The target is a BON domain-containing protein from a Planctomycetales bacterium.

Target sequence (its residues carry no prefix): MSRMPAVTARPNVDRPHAPYHDSPTTNGTVERIAEQAEKNLRDSPYLVLRNVLCDFDGHVLTLRGRLPSFHMKQVAQTIVGNLEAVQRVDNRIEVHSCH

Starting antibody Fv (heavy chain H: and light chain L:, each numbered sequentially): VH: QVQLQQSGADLVRPGASVKLSCTASGFSVKDNKMHWVKQRPEQGLEWIGRIALFLGDTKYAPKFQDKATLTADTSSNTAYLQLSSLTSEDTAVYYCGRPSIEGSWGQGTTLTVSS VL: DIVMTQSQKLMSTSVGDRVSITCKASQIVDFSVAWYQQKPGQSPKPLIYLASNRDTGVPDRFTGSGSGTDFTLTINNVQSDDLADYFCLQIDQTPFTFGAGTKLELK

The two are predicted to dock like this:
């Protein structure tokens, strides 16, 4: 049984969130958590995780993408959940096994 | 509506064990890190640990490693803090909660350890 | 363990004033600091997460700032309802550690 290829990495989105008041780094801290989560996935030993996308709203980290197994979906969740600022993971990764 | 309902006040003797409960509504303990904090007037707030069922992982502050055991039950949506070998130093208010999420701390459980 | 130091234990103010409560970490925690409010007989209420983000329902007069080791909670236009204890918390690494608290009272 061969594996389905992972979803390709999304382009870099370089537009920051709007800051609160005069604090230009306010939305930057939320974006930095999402960026760190994606970096941790890219730096993992599993190449298929490089294409998983993360969004963080300050409380919930949402995972999106396609992976070849439920095991890989769980590995992605564990990697991003290890960030202590992440209290909840909303794992919307679709599993597409190769048959 | 998010709520955390903790078990009632308890009075126990030194050397006993106790199990405090924290029942969540409006969210699942399966999908959220659940934290426990101890509060004493002279010692302030102390983080005990957190359980993360979705990670299969539990972390403790070193001070509580041999004192506390965190568990959770998804069917009742309840997190538990078990404290063993109780001493007067364990007399405190204990809170369960989720950091940085509005409305996510319980009302607290007062534990009194007295001979 | 990371020590979070709130150097002022008690601050007195008047309605309408601006108050700044400080918190210093014993080592770099980047922006991984939260602020809590606690009123007598109540559980801690979250105010600020990740140094500068207001939690849901927190009035705009509460602002958080700082990064690295030095953090500030500022309350603009203090109201009588703001009488409480205020705690910082670092969540950069376990064990998570709280400051000792700053009690805000009205003159």
């Amino acid at each position: 049984m061969s594996r389905m290829p992972a979803v390709t990495a999304r382009p870099n989105v370089d537009r920051p969130h709007a800051p609160y008041h005069d604090s230009p780094t306010t939305n930057g801290t939320v974006e930095r958590i999402a960026e760190q989560a994606e970096k941790n996935l890219r730096d993992s030993p599993y190449l298929v995780l490089r294409n998983v996308l993360c969004d963080f709203d300050g409380h919930v980290l949402t995972l999106r993408g396609r992976l070849p197994s439920f095991h890989m979906k769980q590995v992605a969740q564990t990697i991003v959940g290890n960030l202590e600022a992440v209290q909840r993971v909303d794992n919307r990764i679709e599993v597409h096994s190769c048959h | 509506q998010v709520q955390l309902q903790q078990s009632g006040a308890d009075l126990v003797r030194p050397g006993a064990s106790v199990k405090l409960s924290c029942t969540a509504s409006g969210f699942s303990v399966k999908d959220n890190k659940m934290h426990w904090v101890k509060q004493r007037p002279e010692q302030g707030l102390e983080w005990i640990g957190r359980i993360a069922l979705f990670l299969g992982d539990t972390k403790y502050a070193p001070k509580f490693q041999d004192k506390a055991t965190l568990t959770a039950d998804t069917s009742s949506n309840t997190a538990y803090l078990q404290l063993s070998s109780l001493t007067s130093e364990d007399t405190a208010v204990y809170y369960c909660g989720r950091p940085s999420i509005e409305g996510s701390w319980g009302q607290g459980t007062t534990l009194t350890v007295s001979s | 363990d990371i020590v979070m130091t709130q150097s002022q234990k008690l601050m007195s103010t008047s309605v309408g004033d601006r108050v700044s409560i400080t918190c210093k970490a014993s080592q770099i925690v980047d922006f991984s600091v939260a602020w809590y409010q606690q009123k007598p007989g109540q559980s801690p209420k979250p105010l600020i997460y990740l140094a500068s983000n207001r939690d849901t329902g927190v009035p705009d007069r509460f602002t958080g700032s700082g990064s690295g080791t030095d953090f500030t909670l500022t309350i603009n236009n203090v109201q009588s309802d703001d009488l409480a204890d205020y705690f910082c918390l670092q969540i950069d690494q376990t064990p998570f550690t709280f400051g000792a608290g700053t009690k805000l009272e009205l003159k």

Every structure and binding outcome here is computed, not measured.

## Mutant 1

If we swap in H:N32->K + L:F96->L, does the binder hold the target any differently?

Prediction: Yes, its hold weakens.

In CDR-H1, H:N32 rests against the target's R88. Lysine does too, but brings two positive charges together, a likely cost. In CDR-L3, the smaller leucine gives up the contact L:F96 makes with E84. The starting design remains the current lead.

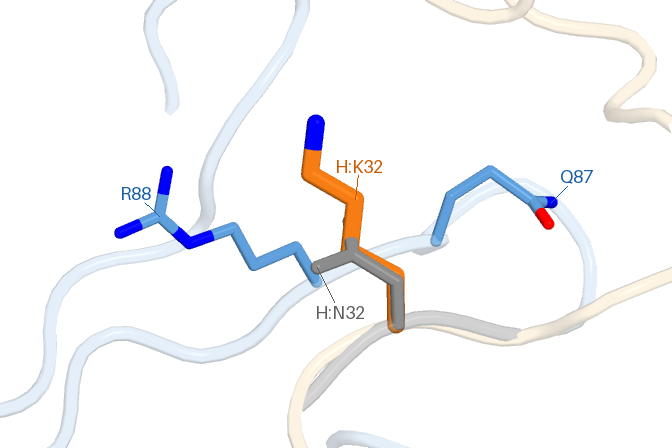
H:N32->K near Q87 and R88, with the old side chain gray, the new one orange and target residues blue. Only one of the repeated predictions is pictured each time, with dashes for its possible hydrogen bonds; a bond that most other predictions lack is treated as absent in the text.

## Mutant 2

Should H:F54->Y + L:L50->F keep, gain or lose binding?

Prediction: Likely to keep it.

Tyrosine preserves the CDR-H2 packing on Q77 and V89, trading a backbone hydrogen bond to Q74 for a bond to Q87's backbone. In CDR-L2, phenylalanine contacts I33, F56 and A85 instead of V30. Neither edit is carried forward.

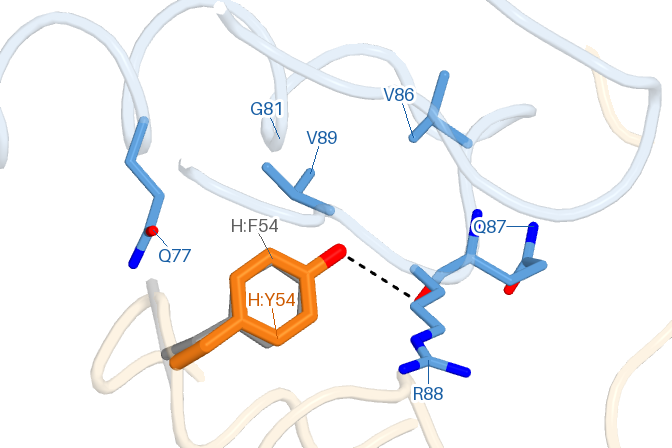
H:F54->Y with Q77, Q87 and V89.

## Mutant 3

Does H:F54->M + L:Y49->S leave binding better or worse than the current lead's?

Prediction: Worse.

Methionine retains V89 but lets go of Q74 and Q77. The framework residue L:Y49 lies against G58 and H59, whereas little serine only grazes G58. Either loss of packing could be responsible.

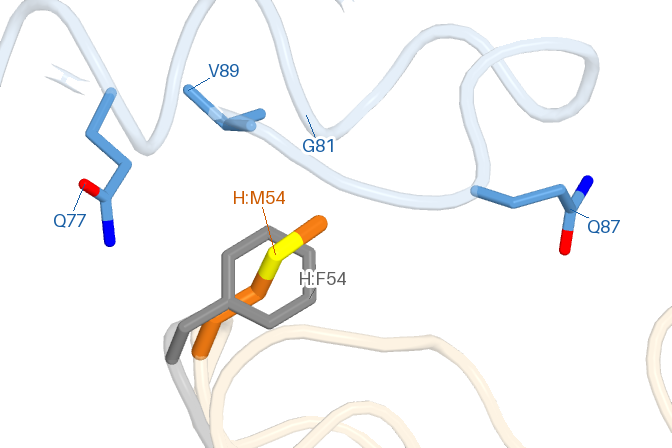
H:F54->M with Q77 and V89.

## Mutant 4

Does L:F31->D + L:D55->Q make this a weaker binder?

Prediction: Not weaker, just equivalent.

In CDR-L1, L:F31 covers T29, R32 and I33 on a target helix. Aspartate instead hydrogen-bonds to T29 and forms a salt bridge with R32, perhaps offsetting the lost ring and a vanished L:N53 bond to T29. In CDR-L2, L:Q55 drops a faint contact with H59.

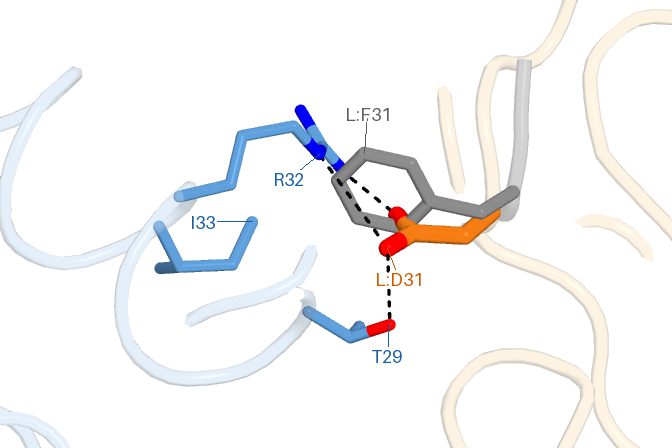
L:F31->D with T29, R32 and I33.

## Mutant 5

With H:F54->W + L:S52->N, does the grip change?

Prediction: Not really; much as before.

The broad tryptophan ring adds G81 and R88 to its packing but loses the Q74 bond. In CDR-L2, asparagine turns serine's glancing contact with T29 into a hydrogen bond. The extra contacts bring no predicted gain, so the current lead stands.

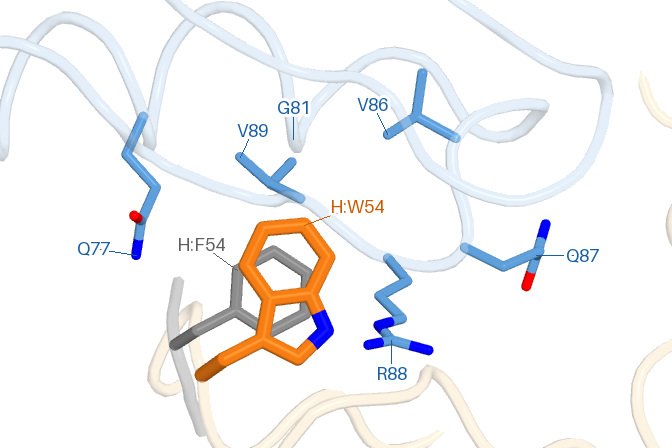
H:F54->W with Q77, G81, R88 and V89.

## Mutant 6

Is H:K33->I + H:L55->T expected to keep, gain or lose binding?

Prediction: Likely to lose a great deal.

In the current lead, H:K33 of CDR-H1 hydrogen-bonds to the backbones of G81, L83 and V86 and pairs with E84's charge. Isoleucine's side chain can do neither. Threonine also shortens H:L55, which lies on T78 and G81. The mutant has no reliable modelled pose, so its contacts are unknown.

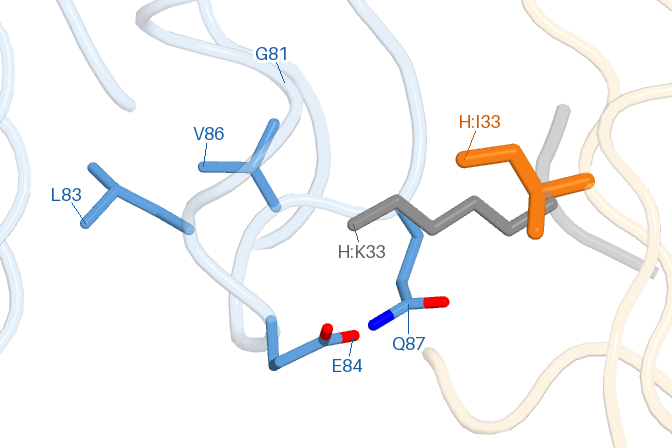
H:K33->I laid onto the earlier design's pose, with G81, L83, E84 and V86.

## Mutant 7

Is binding better or worse after H:N32->L + L:L50->I?

Prediction: Far worse.

Leucine removes a polar group beside R88, while isoleucine moves a branch closer to the backbone where L:L50 meets V30. Both are modest changes, yet the binder cannot be placed with confidence, and no contacts are available to explain why.

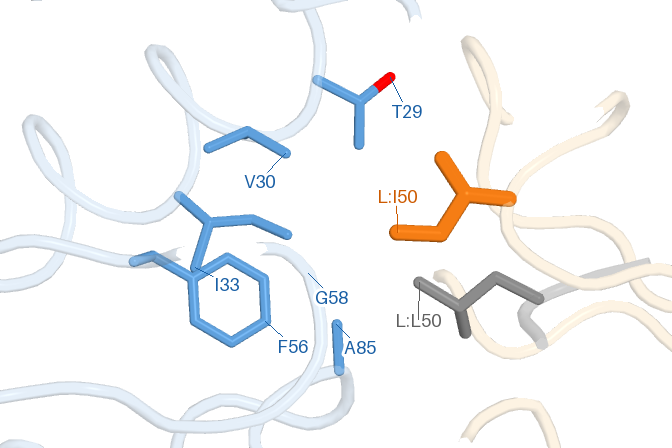
L:L50->I with T29, V30 and I33.

## Mutant 8

Would L:I91->V + L:F96->L weaken the binder?

Prediction: Not weaker; stronger, in fact.

Both edits trim CDR-L3. Valine still packs on A85 and adds a backbone-to-backbone hydrogen bond with it, while L:L50 picks up I33. L:L96 again loses E84. Less bulk may let the loop settle against the target, though neither edit is tested alone. Both are carried into the new current lead.

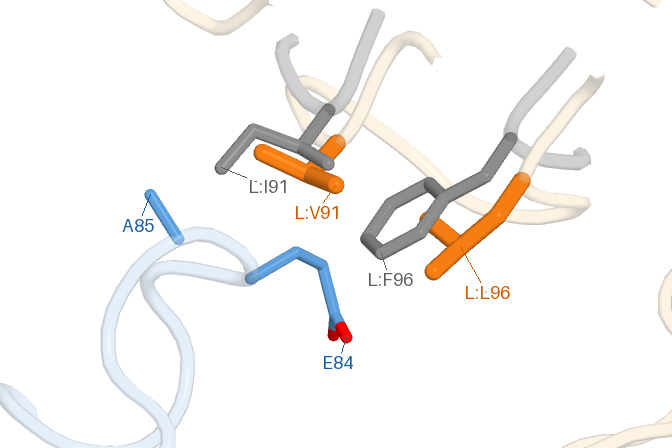
L:I91->V + L:F96->L with E84 and A85.

## Mutant 9

If we introduce H:K59->E + H:E102->I, does the hold change?

Prediction: Yes, it loosens.

H:K59 in CDR-H2 forms a salt bridge with E84, which the negatively charged glutamate cannot. In CDR-H3, position H:102 only brushes the target's H59 before and after, making the charge reversal the likelier cause.

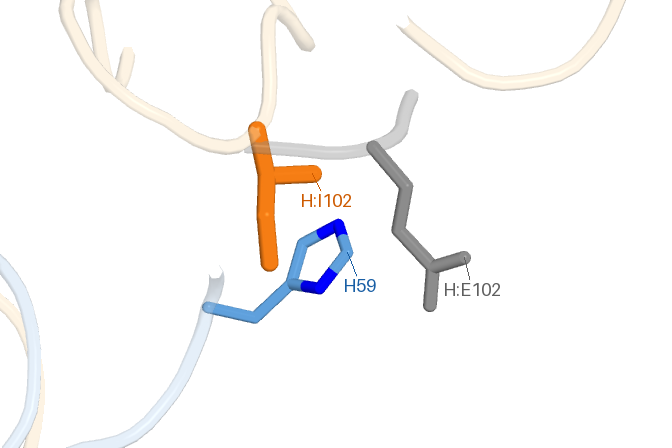
H:E102->I beside the target's H59.

## Mutant 10

Will H:N32->D + H:I101->Q keep, gain or lose binding?

Prediction: Likely to gain binding.

Aspartate is about asparagine's size but negative, adding a salt bridge with R88 and a hydrogen bond to H59. In CDR-H3, glutamine contacts G58 where isoleucine met H59. L:L96 now reaches E84, although the L:V91 bond to A85 disappears. Charge pairing plausibly helps, but the edits arrive together, and both join the current lead.

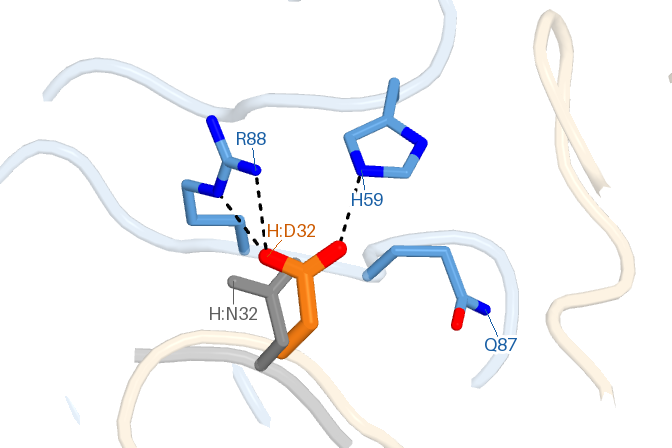
H:N32->D with H59, Q87 and R88.

## Mutant 11

Does H:D32->Y + L:Y49->F bind better or worse than the current lead?

Prediction: Worse.

Tyrosine lies against Q87 and R88 but gives up aspartate's salt bridge and H59 bond. L:F49, lacking the hydroxyl, firms up a light contact with G58. The added packing apparently fails to repay the lost polar interactions.

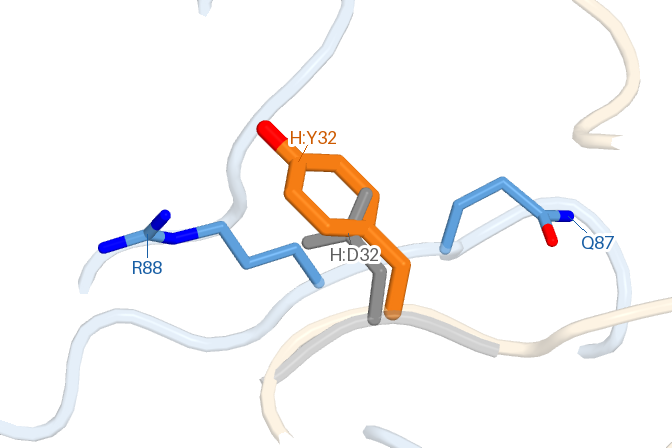
H:D32->Y with Q87 and R88, the old binder laid onto the new pose.

## Mutant 12

Is the binder weaker with H:F54->N + H:P99->Y?

Prediction: No, about equivalent.

Asparagine keeps the backbone bond that H:F54 now makes to Q77 but loses its packing on Q77 and V89. In CDR-H3, where proline only skims Q87, tyrosine packs on A85 and bonds to Q87 through its backbone. One edit may compensate for the other; neither is kept.

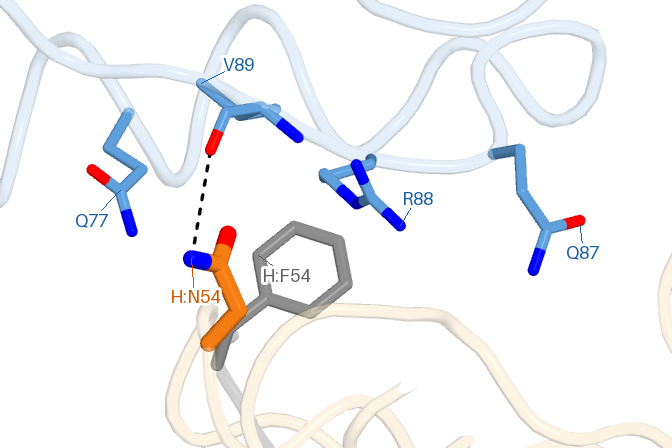
H:F54->N with Q77 and V89.

## Mutant 13

Does swapping in H:L55->T + L:S52->A alter the hold?

Prediction: Yes, it slips.

In CDR-H2, leucine now spans Q77 and G81, while the shorter, polar threonine meets only T78. Position L:52 stays peripheral, though L:L50 loses V30. This drop is milder than mutant 6's, which also carries H:L55->T, hinting that losing H:K33 matters greatly there.

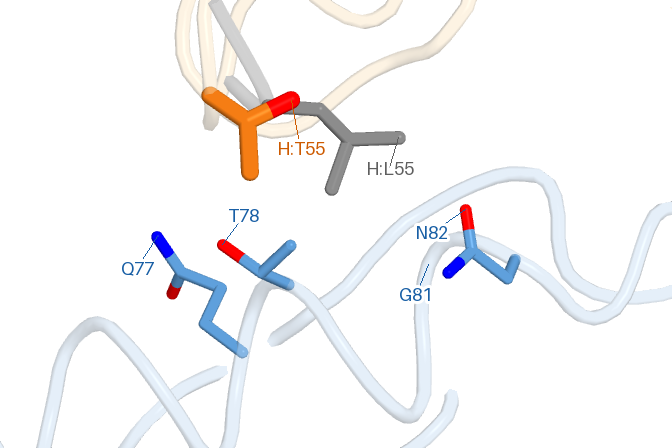
H:L55->T with Q77, T78 and G81.

## Mutant 14

Should we expect H:D31->K + L:N53->V to keep, gain or lose binding?

Prediction: Likely to lose binding.

In CDR-H1, an aspartate at the fringe of Q87 and R88 becomes a lysine against R88, another pairing of positive residues. In CDR-L2, valine keeps T26 but cannot make asparagine's hydrogen bond to T29. Both could contribute.

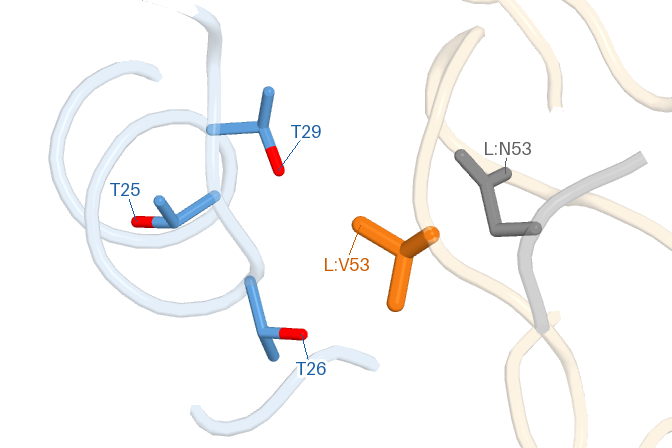
L:N53->V with T26 and T29.

## Mutant 15

Does H:S100->R + L:V91->P leave binding better or worse?

Prediction: Much worse.

In CDR-H3, serine fits against H59 and Q87 and hydrogen-bonds to H59; bulky arginine hardly meets H59. Proline, like valine, only skirts E84 and A85, but may distort CDR-L3. The light chain also loses contacts with T29 and E84, suggesting a wider disturbance.

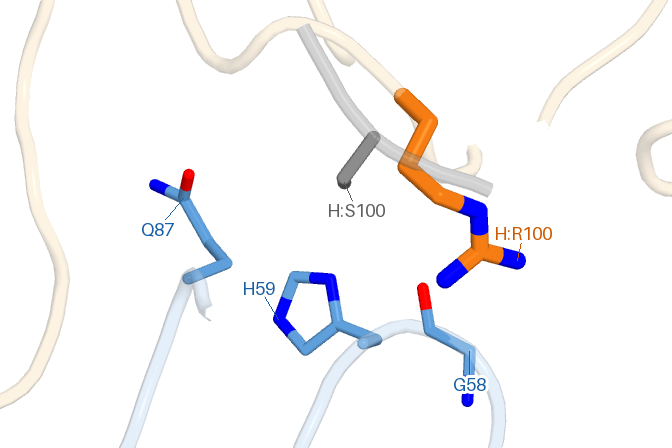
H:S100->R with H59 and Q87.

## Mutant 16

Does H:D32->Q + H:F54->Y weaken binding?

Prediction: No, it stays about level.

Glutamine trades aspartate's H59 and R88 interactions for a hydrogen bond to Q87's backbone. Tyrosine keeps phenylalanine's contacts and adds bonds to Q74 and Q87. The salt bridge therefore looks replaceable when other polar contacts form. The current lead is unchanged.

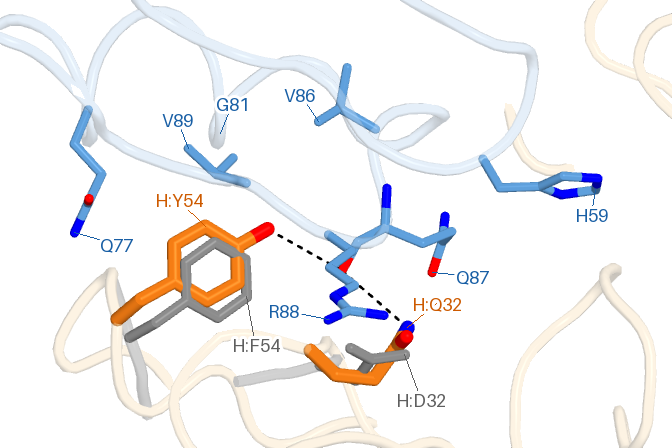
H:D32->Q + H:F54->Y with H59, Q77, Q87, R88 and V89.

## Mutant 17

With H:F27->L + H:D31->G swapped in, is the grip any different?

Prediction: Yes, it is far weaker.

H:F27 has no stable target contact, and leucine merely grazes R88. Glycine gains a backbone bond with V89, but the pose shifts and H:F54 loses Q77 and V89. Removing a ring that may support CDR-H1, while adding flexible glycine, could reshape the loop.

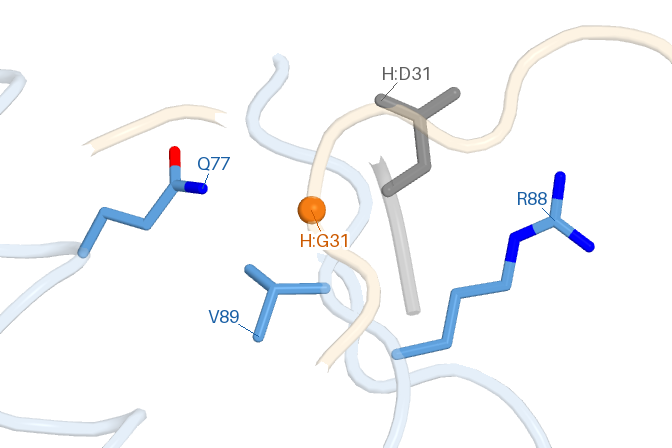
H:D31->G with Q77, R88 and V89.

## Mutant 18

Is H:P99->H + L:L50->T likely to keep, gain or lose binding?

Prediction: Likely to lose it heavily.

Histidine makes only faint contacts with E84 and Q87, adding little over proline. L:L50 covers T29, V30 and I33, whereas threonine scarcely reaches T29, and L:F31 loses I33 too. Uncovering this hydrophobic patch is a plausible cause.

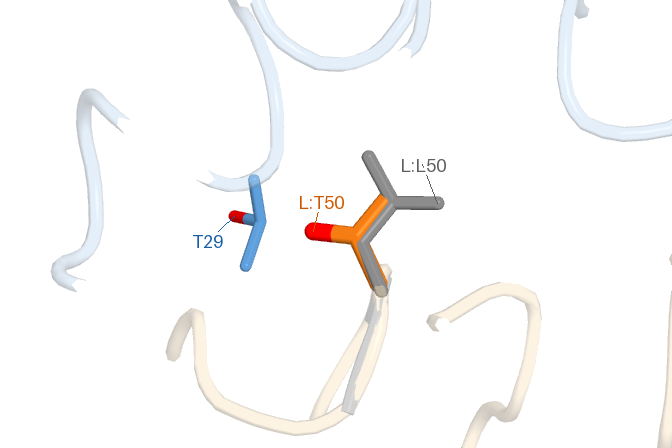
L:L50->T with T29, the old binder laid onto the new pose.

## What this target wants

The best predicted binder is mutant 10, carrying H:N32->D + H:I101->Q + L:I91->V + L:F96->L, and its interface is modelled with confidence.

Final sequence: VH: QVQLQQSGADLVRPGASVKLSCTASGFSVKDDKMHWVKQRPEQGLEWIGRIALFLGDTKYAPKFQDKATLTADTSSNTAYLQLSSLTSEDTAVYYCGRPSQEGSWGQGTTLTVSS VL: DIVMTQSQKLMSTSVGDRVSITCKASQIVDFSVAWYQQKPGQSPKPLIYLASNRDTGVPDRFTGSGSGTDFTLTINNVQSDDLADYFCLQVDQTPLTFGAGTKLELK

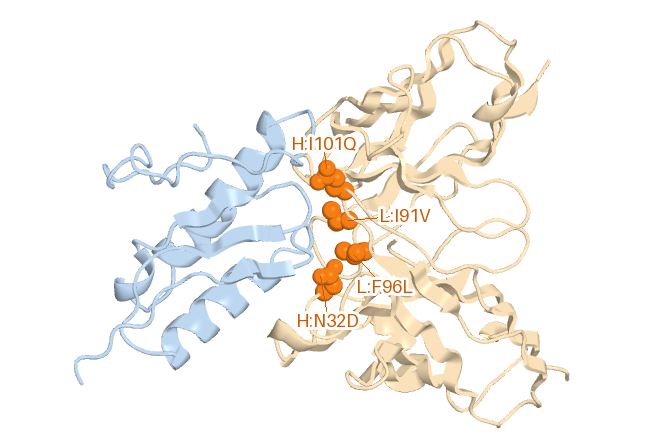
The final complex, with the target pale blue, the binder pale orange and side chains that differ from the start as orange spheres.

Since every mutant pairs two edits, these preferences are inferences. The predictions favor positive charge around E84, supplied by H:K33, H:R50 and H:K59, with H:K33 also bonding to the surrounding backbone. Near R88 they favor aspartate at H:32, with glutamine tolerated alongside H:Y54. The target's H59 suits small, polar H:S100, and T29 suits a hydrogen-bonding partner such as L:N53.

Packing comes from H:L55 and H:F54 around Q77, and from L:L50 and L:F31 on the helix bearing I33. Position H:54 accepts other aromatic rings, and even asparagine alongside H:Y99. Phenylalanine is tolerated at L:50 and aspartate at L:31, while the smaller L:V91 and L:L96 are favored as a pair.

The predictions argue against lysine beside R88, removing positive charge near E84, and threonine or isoleucine at L:50. They also discourage threonine at H:55, arginine at H:100, and edits that may reshape a loop, such as proline at L:91 or glycine at H:31 combined with the loss of H:F27.